# Substitutions in a minibinder against an Activator of Hsp90 ATPase 1 family protein

The target is an Activator of Hsp90 ATPase 1 family protein from Actinomycetes, possibly a single domain of it. The binding site combines an exposed strand with the helical surface beside it.

Target sequence: MGHTDVGRAVIDAPPDEVFAALVDEQARTVWLPPAGMTGRFAWFDARPGGGYRMTLTYDDASTPGKSGANTDVVEVRFASVDRPRRIVEEAGFVSDDPDLSGTMAMTWSLEPVGGGTLVTITATDVPDGISTEDHLAAFASTLNNLDQYVTSRR

The starting design is a minibinder of 66 residues: DEEYKKKIVSLMVEDENGEKEVVKRVVIREEIEDMIKNKKLPGTDKTIRAMWLYDPEKGKLIELKL

Here is the predicted structure of the unmutated complex.
């Protein structure tokens, strides 16, 4: 049985602009990797029933990744894409580690607030191999990247 | 004036039930100092467990020691 991790940030841009960054491959390459990592998509299709496969590479080559060497590989299915309010992703690590097995749900919720957007990431069924502290630190980094990506382009 | 410049912080906070979440706040330096001292998210009963300051020159969050 997994656990739930939540992150929230208000971004000073309308929901439709924030949502556009969630469904754009090049935007996701820039903002989605946490600090200290770079990402590359093997494929990306942000339609319902589509998905992506992303390799996240640690900048420090000596850092052990979850998928071998210095990488984390994630496969995601877009269970729903409800522009501009909500995306539900079903995510799993490509790993032989049983503590990383299973599928977690990542829900991105966008609510208009005072001319900006409250973005909430809710991860449910998070595998035991991902500690809440590490996951929330990654949420903080990723939400900051999204904020800077969207607001710097306005 | 530097002491009144707005800064962006991300906070890992824990409620009375042990549930953790991360939130973002826009604050001034005095508020950061108060949060480090008190380890409490202002206006709530939530305990601050980690804090990051956004460094605009580096374009990334820097962890602050609590």
């Amino acid at each position: 049985m997994g656990h739930t991790d939540v992150g929230r940030a208000v971004i000073d841009a309308p929901p439709d602009e924030v949502f556009a960054a969630l469904v754009d491959e090049q935007a996701r390459t820039v903002w989605l990797p946490p600090a200290g990592m770079t990402g590359r998509f093997a494929w990306f299709d942000a339609r319902p029933g589509g998905g992506y496969r992303m390799t996240l590479t640690y900048d420090d080559a000596s850092t052990p990744g979850k998928s071998g060497a210095n990488t984390d590989v994630v496969e995601v299915r877009f269970a729903s894409v409800d522009r501009p309010r909500r995306i539900v992703e079903e995510a799993g690590f490509v790993s032989d580690d049983p503590d990383l097995s299973g599928t977690m749900a990542m829900t991105w919720s966008l609510e208009p607030v005072g001319g900006g957007t409250l973005v909430t990431i809710t991860a449910t069924d998070v595998p035991d191999g991902i500690s809440t502290e590490d996951h929330l630190a990654a949420f903080a980094s990723t939400l900051n990247n999204l904020d800077q990506y969207v607001t710097s382009r306005r | 004036d530097e002491e009144y410049k707005k800064k962006i912080v991300s906070l890992m906070v824990e409620d009375e039930n042990g549930e953790k979440e991360v939130v973002k706040r826009v604050v001034i330096r005095e508020e950061i100092e108060d949060m480090i001292k008190n380890k409490k998210l202002p206006g709530t009963d939530k305990t601050i467990r980690a804090m990051w300051l956004y460094d605009p020159e580096k374009g990334k969050l820097i962890e602050l020691k609590l």

The binder's second strand pairs with the target strand through backbone hydrogen bonds to target V6 and R8, while side chains from the binder's sheet meet the helical surface between target T132 and Q148. All structures and binding effects described here are computed predictions, and none is a measurement. Each round makes one substitution in the parent sequence, meaning the best design so far, and is judged against it.

## Round 1: L to S at position 61

L to S at position 61 ranks far worse. In the parent, L61 on the binder's fourth strand rests against target A140 and N144. Serine is shorter and polar, so it probably leaves this patch uncovered. The variant has no reliable predicted placement on the target, so its own contacts are unknown.

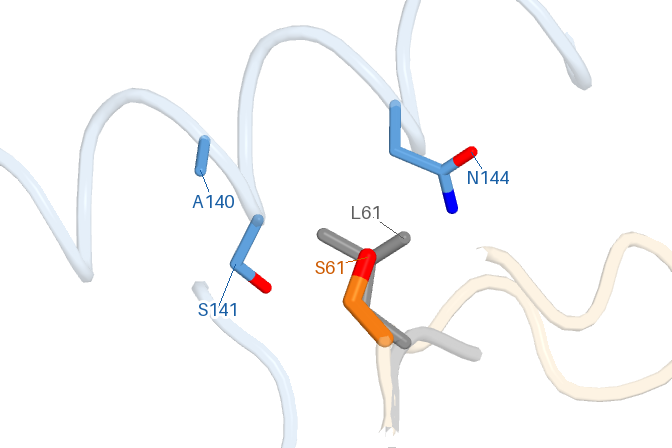
L to S at position 61, overlaid on the parent's pose, with the old side chain gray, the new one orange and target A140, S141 and N144 blue. Here and below, any dashes link polar atoms that lie close in one sampled model; a bond that most other predictions lack is treated as absent in the text.

## Round 2: E to D at position 21

E to D at position 21 is predicted to be harmful. Binder E21, on the second strand, lies against target V6 and forms a salt bridge with target R8. Aspartate keeps the charge but is one methylene shorter. The variant's binding mode is uncertain, but the result suggests that charge is not enough without reach.

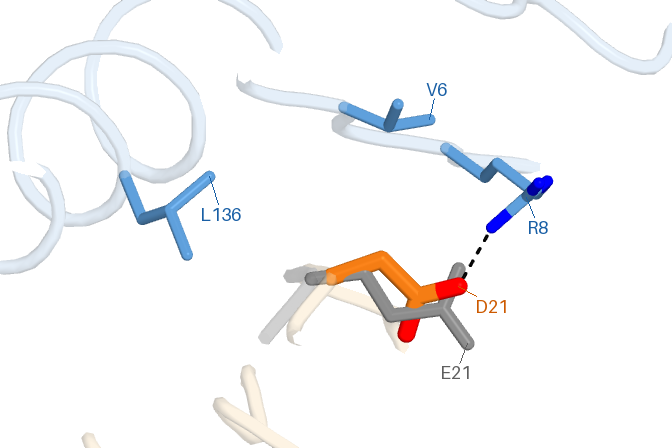
E to D at position 21, with target V6, R8 and L136.

## Round 3: L to Y at position 61

With L to Y at position 61, the design ranks far worse, and no dependable model of the complex emerges. The tyrosine ring may be too bulky for the space leucine fills against target A140 and N144. Together with the serine result, this points to a need for a medium-sized nonpolar side chain.

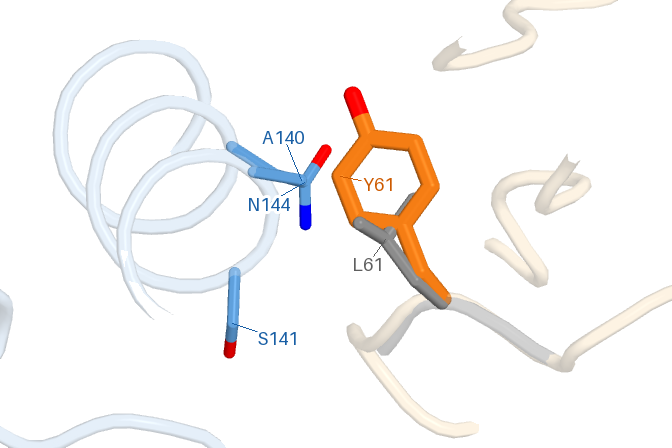
L to Y at position 61, overlaid on the parent's pose beside target A140, S141 and N144.

## Round 4: W to L at position 52

W to L at position 52 is predicted to be strongly deleterious. W52, on the binder's third strand, covers target A137 and A140. These small residues leave a shallow nonpolar surface that suits a broad ring. Leucine is also hydrophobic but probably cannot span it, and the variant's position on the target is unresolved.

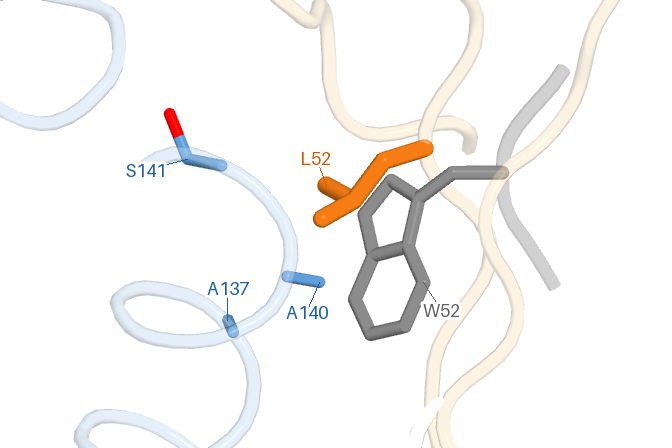
W to L at position 52, with target A137, A140 and S141.

## Round 5: V to E at position 22

V to E at position 22 ranks far worse. Binder V22 joins the two parts of the site: its backbone hydrogen bonds to target V6 and R8, and it nestles against target G7, L136 and A140. The glutamate variant cannot be placed with confidence. A likely cause is the cost of burying a charge among nonpolar groups.

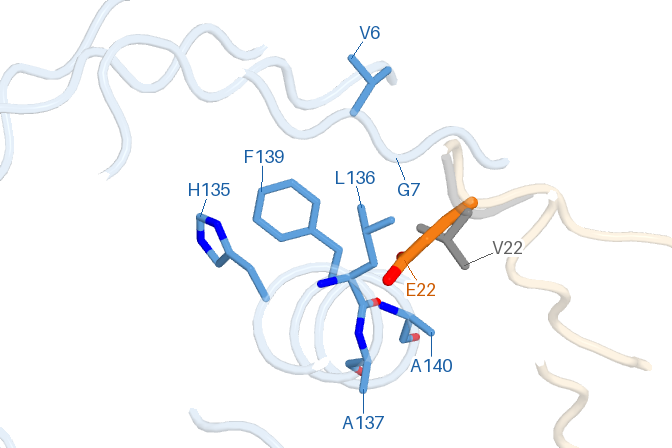
V to E at position 22, overlaid on the parent's pose near target V6, G7, L136 and A140.

## Round 6: V to A at position 22

V to A at position 22 ranks worse, a milder loss than with glutamate. Alanine could in principle make the same backbone hydrogen bonds, yet the modelled complex becomes unreliable. Valine's two methyl groups probably supply needed packing against target L136 and A140, and its preference for strands may also help.

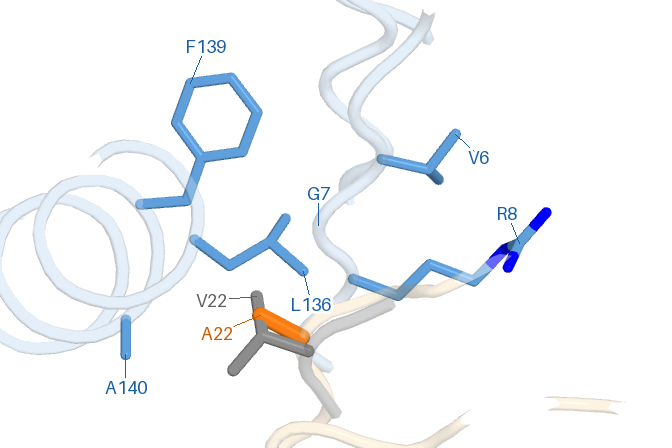
V to A at position 22, with target V6, R8, L136 and A140.

## Round 7: V to Y at position 22

V to Y at position 22 is predicted to be very harmful. Again there is no trustworthy bound arrangement to inspect. A large ring between the target's strand and helix could push the paired backbones apart. Charged, smaller and larger replacements all lose to valine, which suggests a snug nonpolar space.

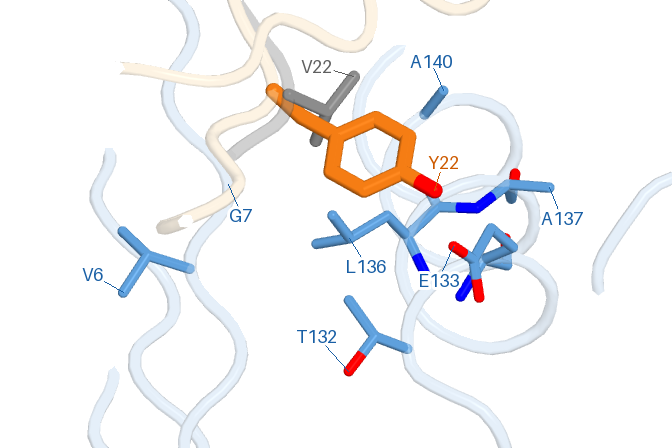
V to Y at position 22, overlaid on the parent's pose near target V6, G7, L136 and A140.

## Round 8: M to L at position 35

M to L at position 35 ranks better. The position is in the binder's first helix, where neither residue makes lasting contact with the target, so the contacts do not explain the gain. The less flexible leucine may steady the binder's own fold. L35 enters the parent sequence.

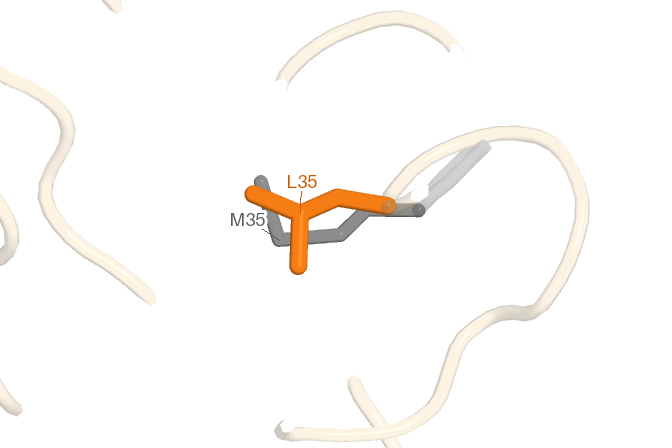
M to L at position 35, with no target residue near enough to draw.

## Round 9: Y to A at position 54

Y to A at position 54 is predicted to be deleterious. Y54, on the binder's third strand, lies across target N144 and Q148, whereas alanine only grazes N144. The backbone of binder G59 gains a hydrogen bond to target N144, and binder L61 now meets target S141. These additions apparently do not make up for the missing ring.

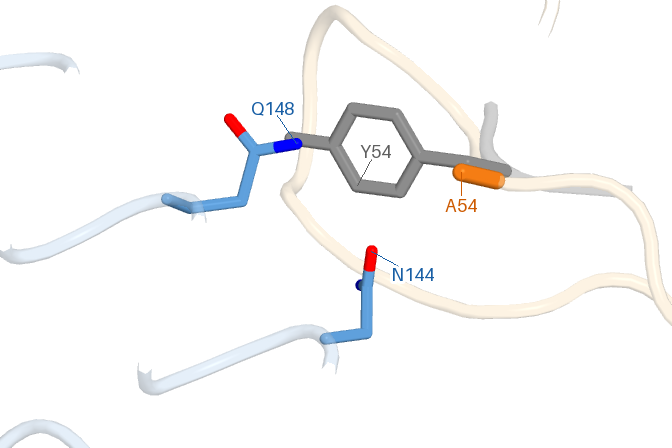
Y to A at position 54, with target N144 and Q148.

## Round 10: Y to L at position 54

Y to L at position 54 also ranks worse. Leucine only brushes target N144 and Q148, although the hydrogen bond from binder G59 appears again. A flat aromatic ring seems to cover these two amide side chains better than either aliphatic replacement. The parent keeps Y54.

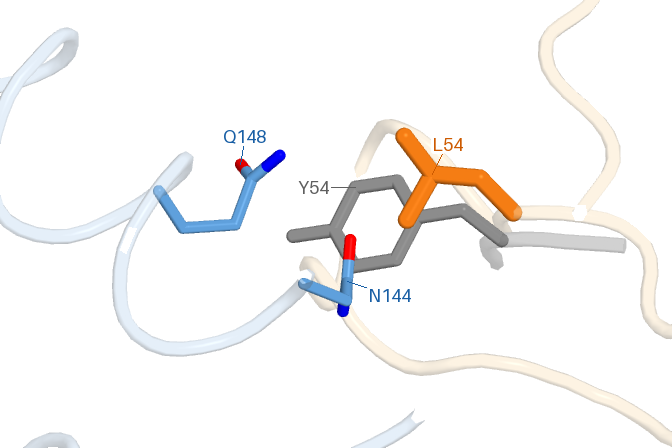
Y to L at position 54, with target N144 and Q148.

## Round 11: I to A at position 8

I to A at position 8 is predicted to be neutral. I8, on the binder's first strand, has only glancing contact with target N144, D147 and Q148, and alanine has none that persists. Binder K24 also loses its hydrogen bond to the backbone of target V10. These interactions appear dispensable here, but with nothing gained the parent keeps I8.

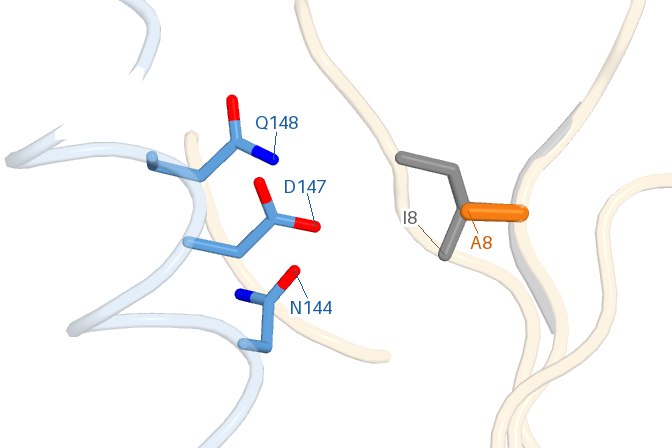
I to A at position 8, with target N144, D147 and Q148.

## Round 12: K to E at position 20

After K to E at position 20, the design ranks far worse. Binder K20, on the second strand, leans on target T132 and forms a salt bridge with target E133. Reversing the charge would turn that attraction into repulsion, a plausible reason why the variant has no well-defined placement.

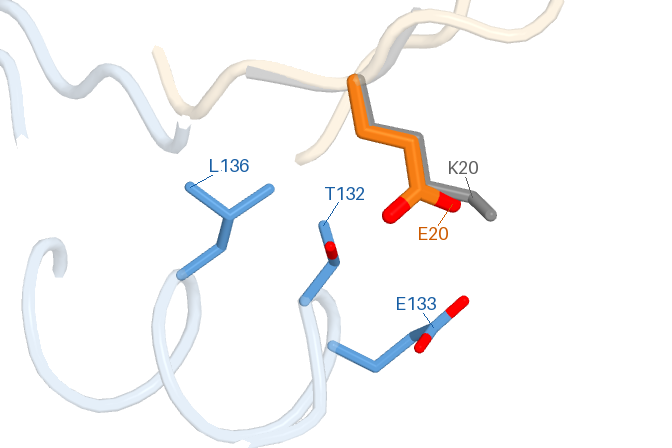
K to E at position 20, overlaid on the parent's pose beside target T132, E133 and L136.

## Round 13: K to Y at position 24

K to Y at position 24 is predicted to be highly deleterious. Binder K24 continues the backbone pairing with target R8, contacts target A9, hydrogen bonds to the backbone of target V10 and forms a salt bridge with target D147. The variant's geometry is uncertain. Since the V10 bond is lost harmlessly in round 11, the missing positive charge or the ring's bulk is the likelier cause.

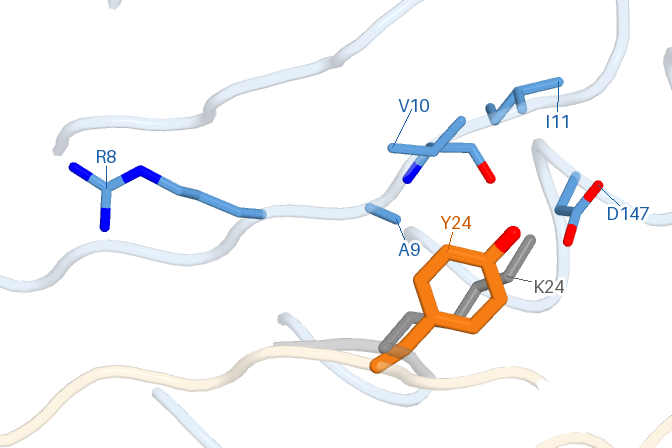
K to Y at position 24, overlaid on the parent's pose near target R8, A9, V10 and D147.

## Round 14: S to L at position 10

S to L at position 10 is predicted to be beneficial. Serine, on the binder's first strand, scarcely reaches target A140, while leucine sits against both A140 and N144. It probably fills spare room and extends the nonpolar cover that binder V22, W52 and L61 give target A140. L10 is carried forward with L35.

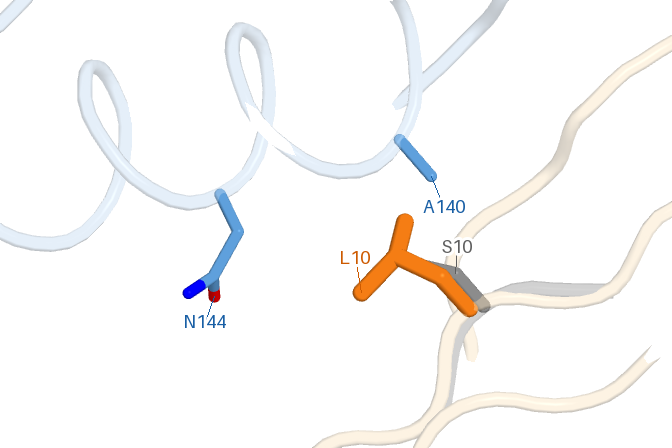
S to L at position 10, with target A140 and N144.

## Round 15: V to L at position 23

V to L at position 23 ranks better. Valine, on the binder's second strand, makes only marginal contact with target R8, and the longer leucine lies against it. Arginine offers a nonpolar stem as well as a charge, so this added packing may account for the gain. L23 joins the parent sequence.

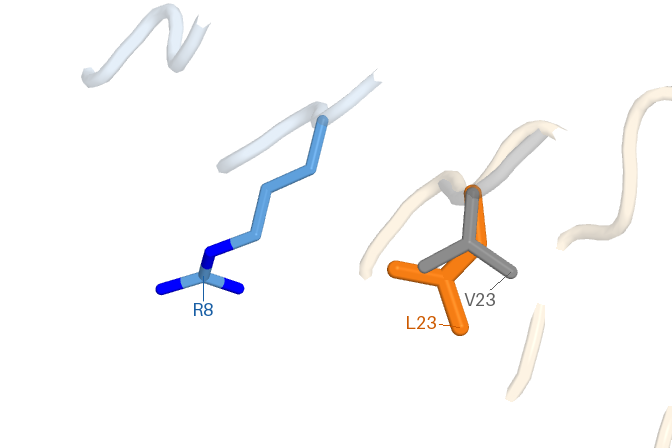
V to L at position 23, with target R8.

## Round 16: K to V at position 20

K to V at position 20 is predicted to be strongly harmful. In this parent, binder K20 rests against target T132 and E133, though the earlier salt bridge is not seen. Valine gives no convincing model of the complex. Because an uncharged replacement also fares badly, repulsion is probably not the whole explanation for round 12, and lysine's length, positive charge or both seem to matter.

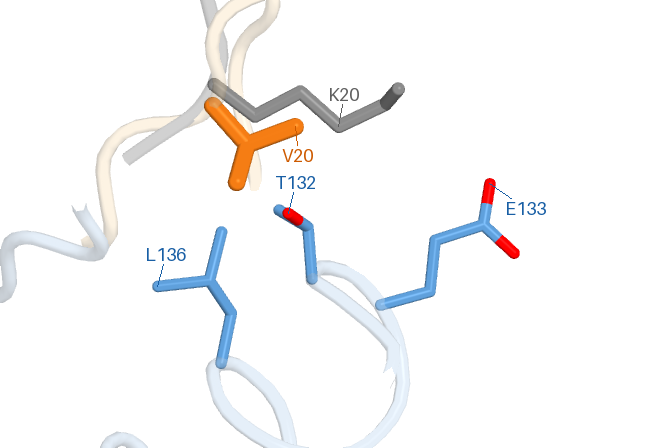
K to V at position 20, overlaid on the parent's pose beside target T132, E133 and L136.

## Round 17: A to V at position 50

A to V at position 50 is predicted to be helpful. Neither residue, on the binder's third strand, touches the target consistently, so the contacts offer no explanation. Valine favors strands more than alanine does and might firm up the one carrying binder W52 and Y54. V50 is carried forward.

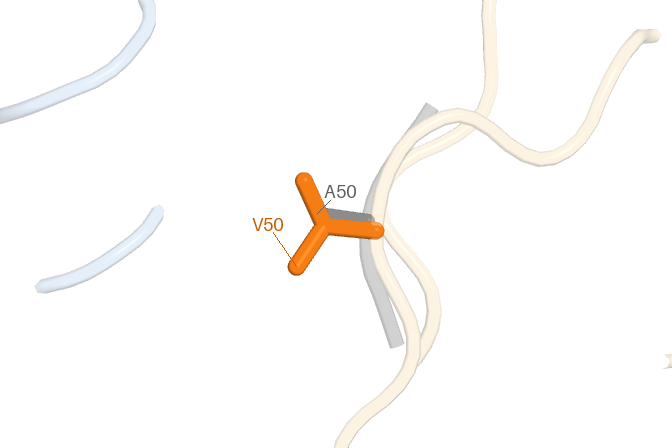
A to V at position 50, with no target residue near enough to draw.

## Round 18: L to V at position 23

L to V at position 23 ranks about the same as the parent. It reverses round 15, and contact with target R8 becomes marginal again. The absence of a penalty suggests that leucine's advantage is uncertain or depends on the rest of the binder, which now includes V50. The parent keeps L23.

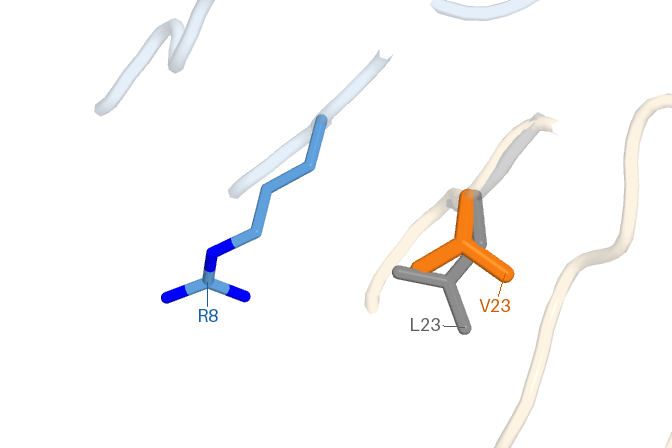
L to V at position 23, with target R8.

## The final design

The best design overall combines S to L at position 10, V to L at position 23, M to L at position 35 and A to V at position 50. It ranks far better than the starting design, and its interface is predicted with confidence. In this model, binder L10 retains its packing against target A140 but not N144.

Final sequence: DEEYKKKIVLLMVEDENGEKEVLKRVVIREEIEDLIKNKKLPGTDKTIRVMWLYDPEKGKLIELKL

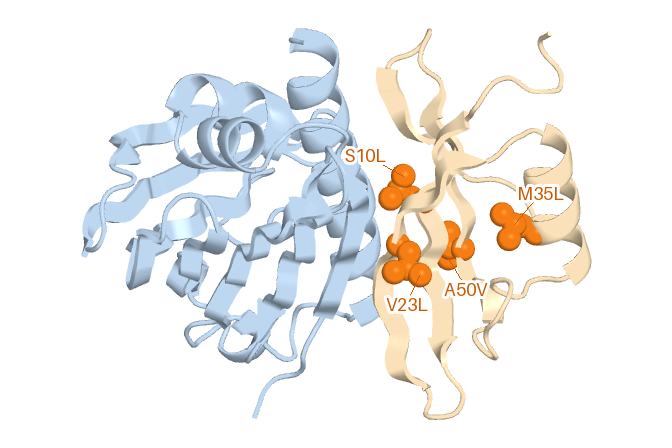
The whole final complex, with the target pale blue, the binder pale orange and the side chains that differ from the start as orange spheres.

## What this target wants from a binder

The predictions favor a binder strand that pairs with the backbone of target V6 and R8 through positions 22 and 24, with a compact valine at 22 facing target L136 and A140. Long charged side chains along that strand complement the target: binder K20 meets target E133, binder E21 meets target R8, and binder K24 meets target D147.

Over the helical surface, they favor close nonpolar packing around target A140, supplied by a broad tryptophan at binder position 52 and leucines at 10 and 61, with a tyrosine at 54 across target N144 and Q148. Binder L35 and V50 are favored without steady target contact, perhaps because they support the fold. Position 8 tolerates alanine, and position 23 accepts leucine or valine in the final design.

The changes to avoid, on these predictions, are shortening the acid at 21, replacing the lysines at 20 and 24, trading the rings at 52 and 54 for smaller aliphatic groups, and putting smaller, bulkier or more polar side chains at 22 or 61.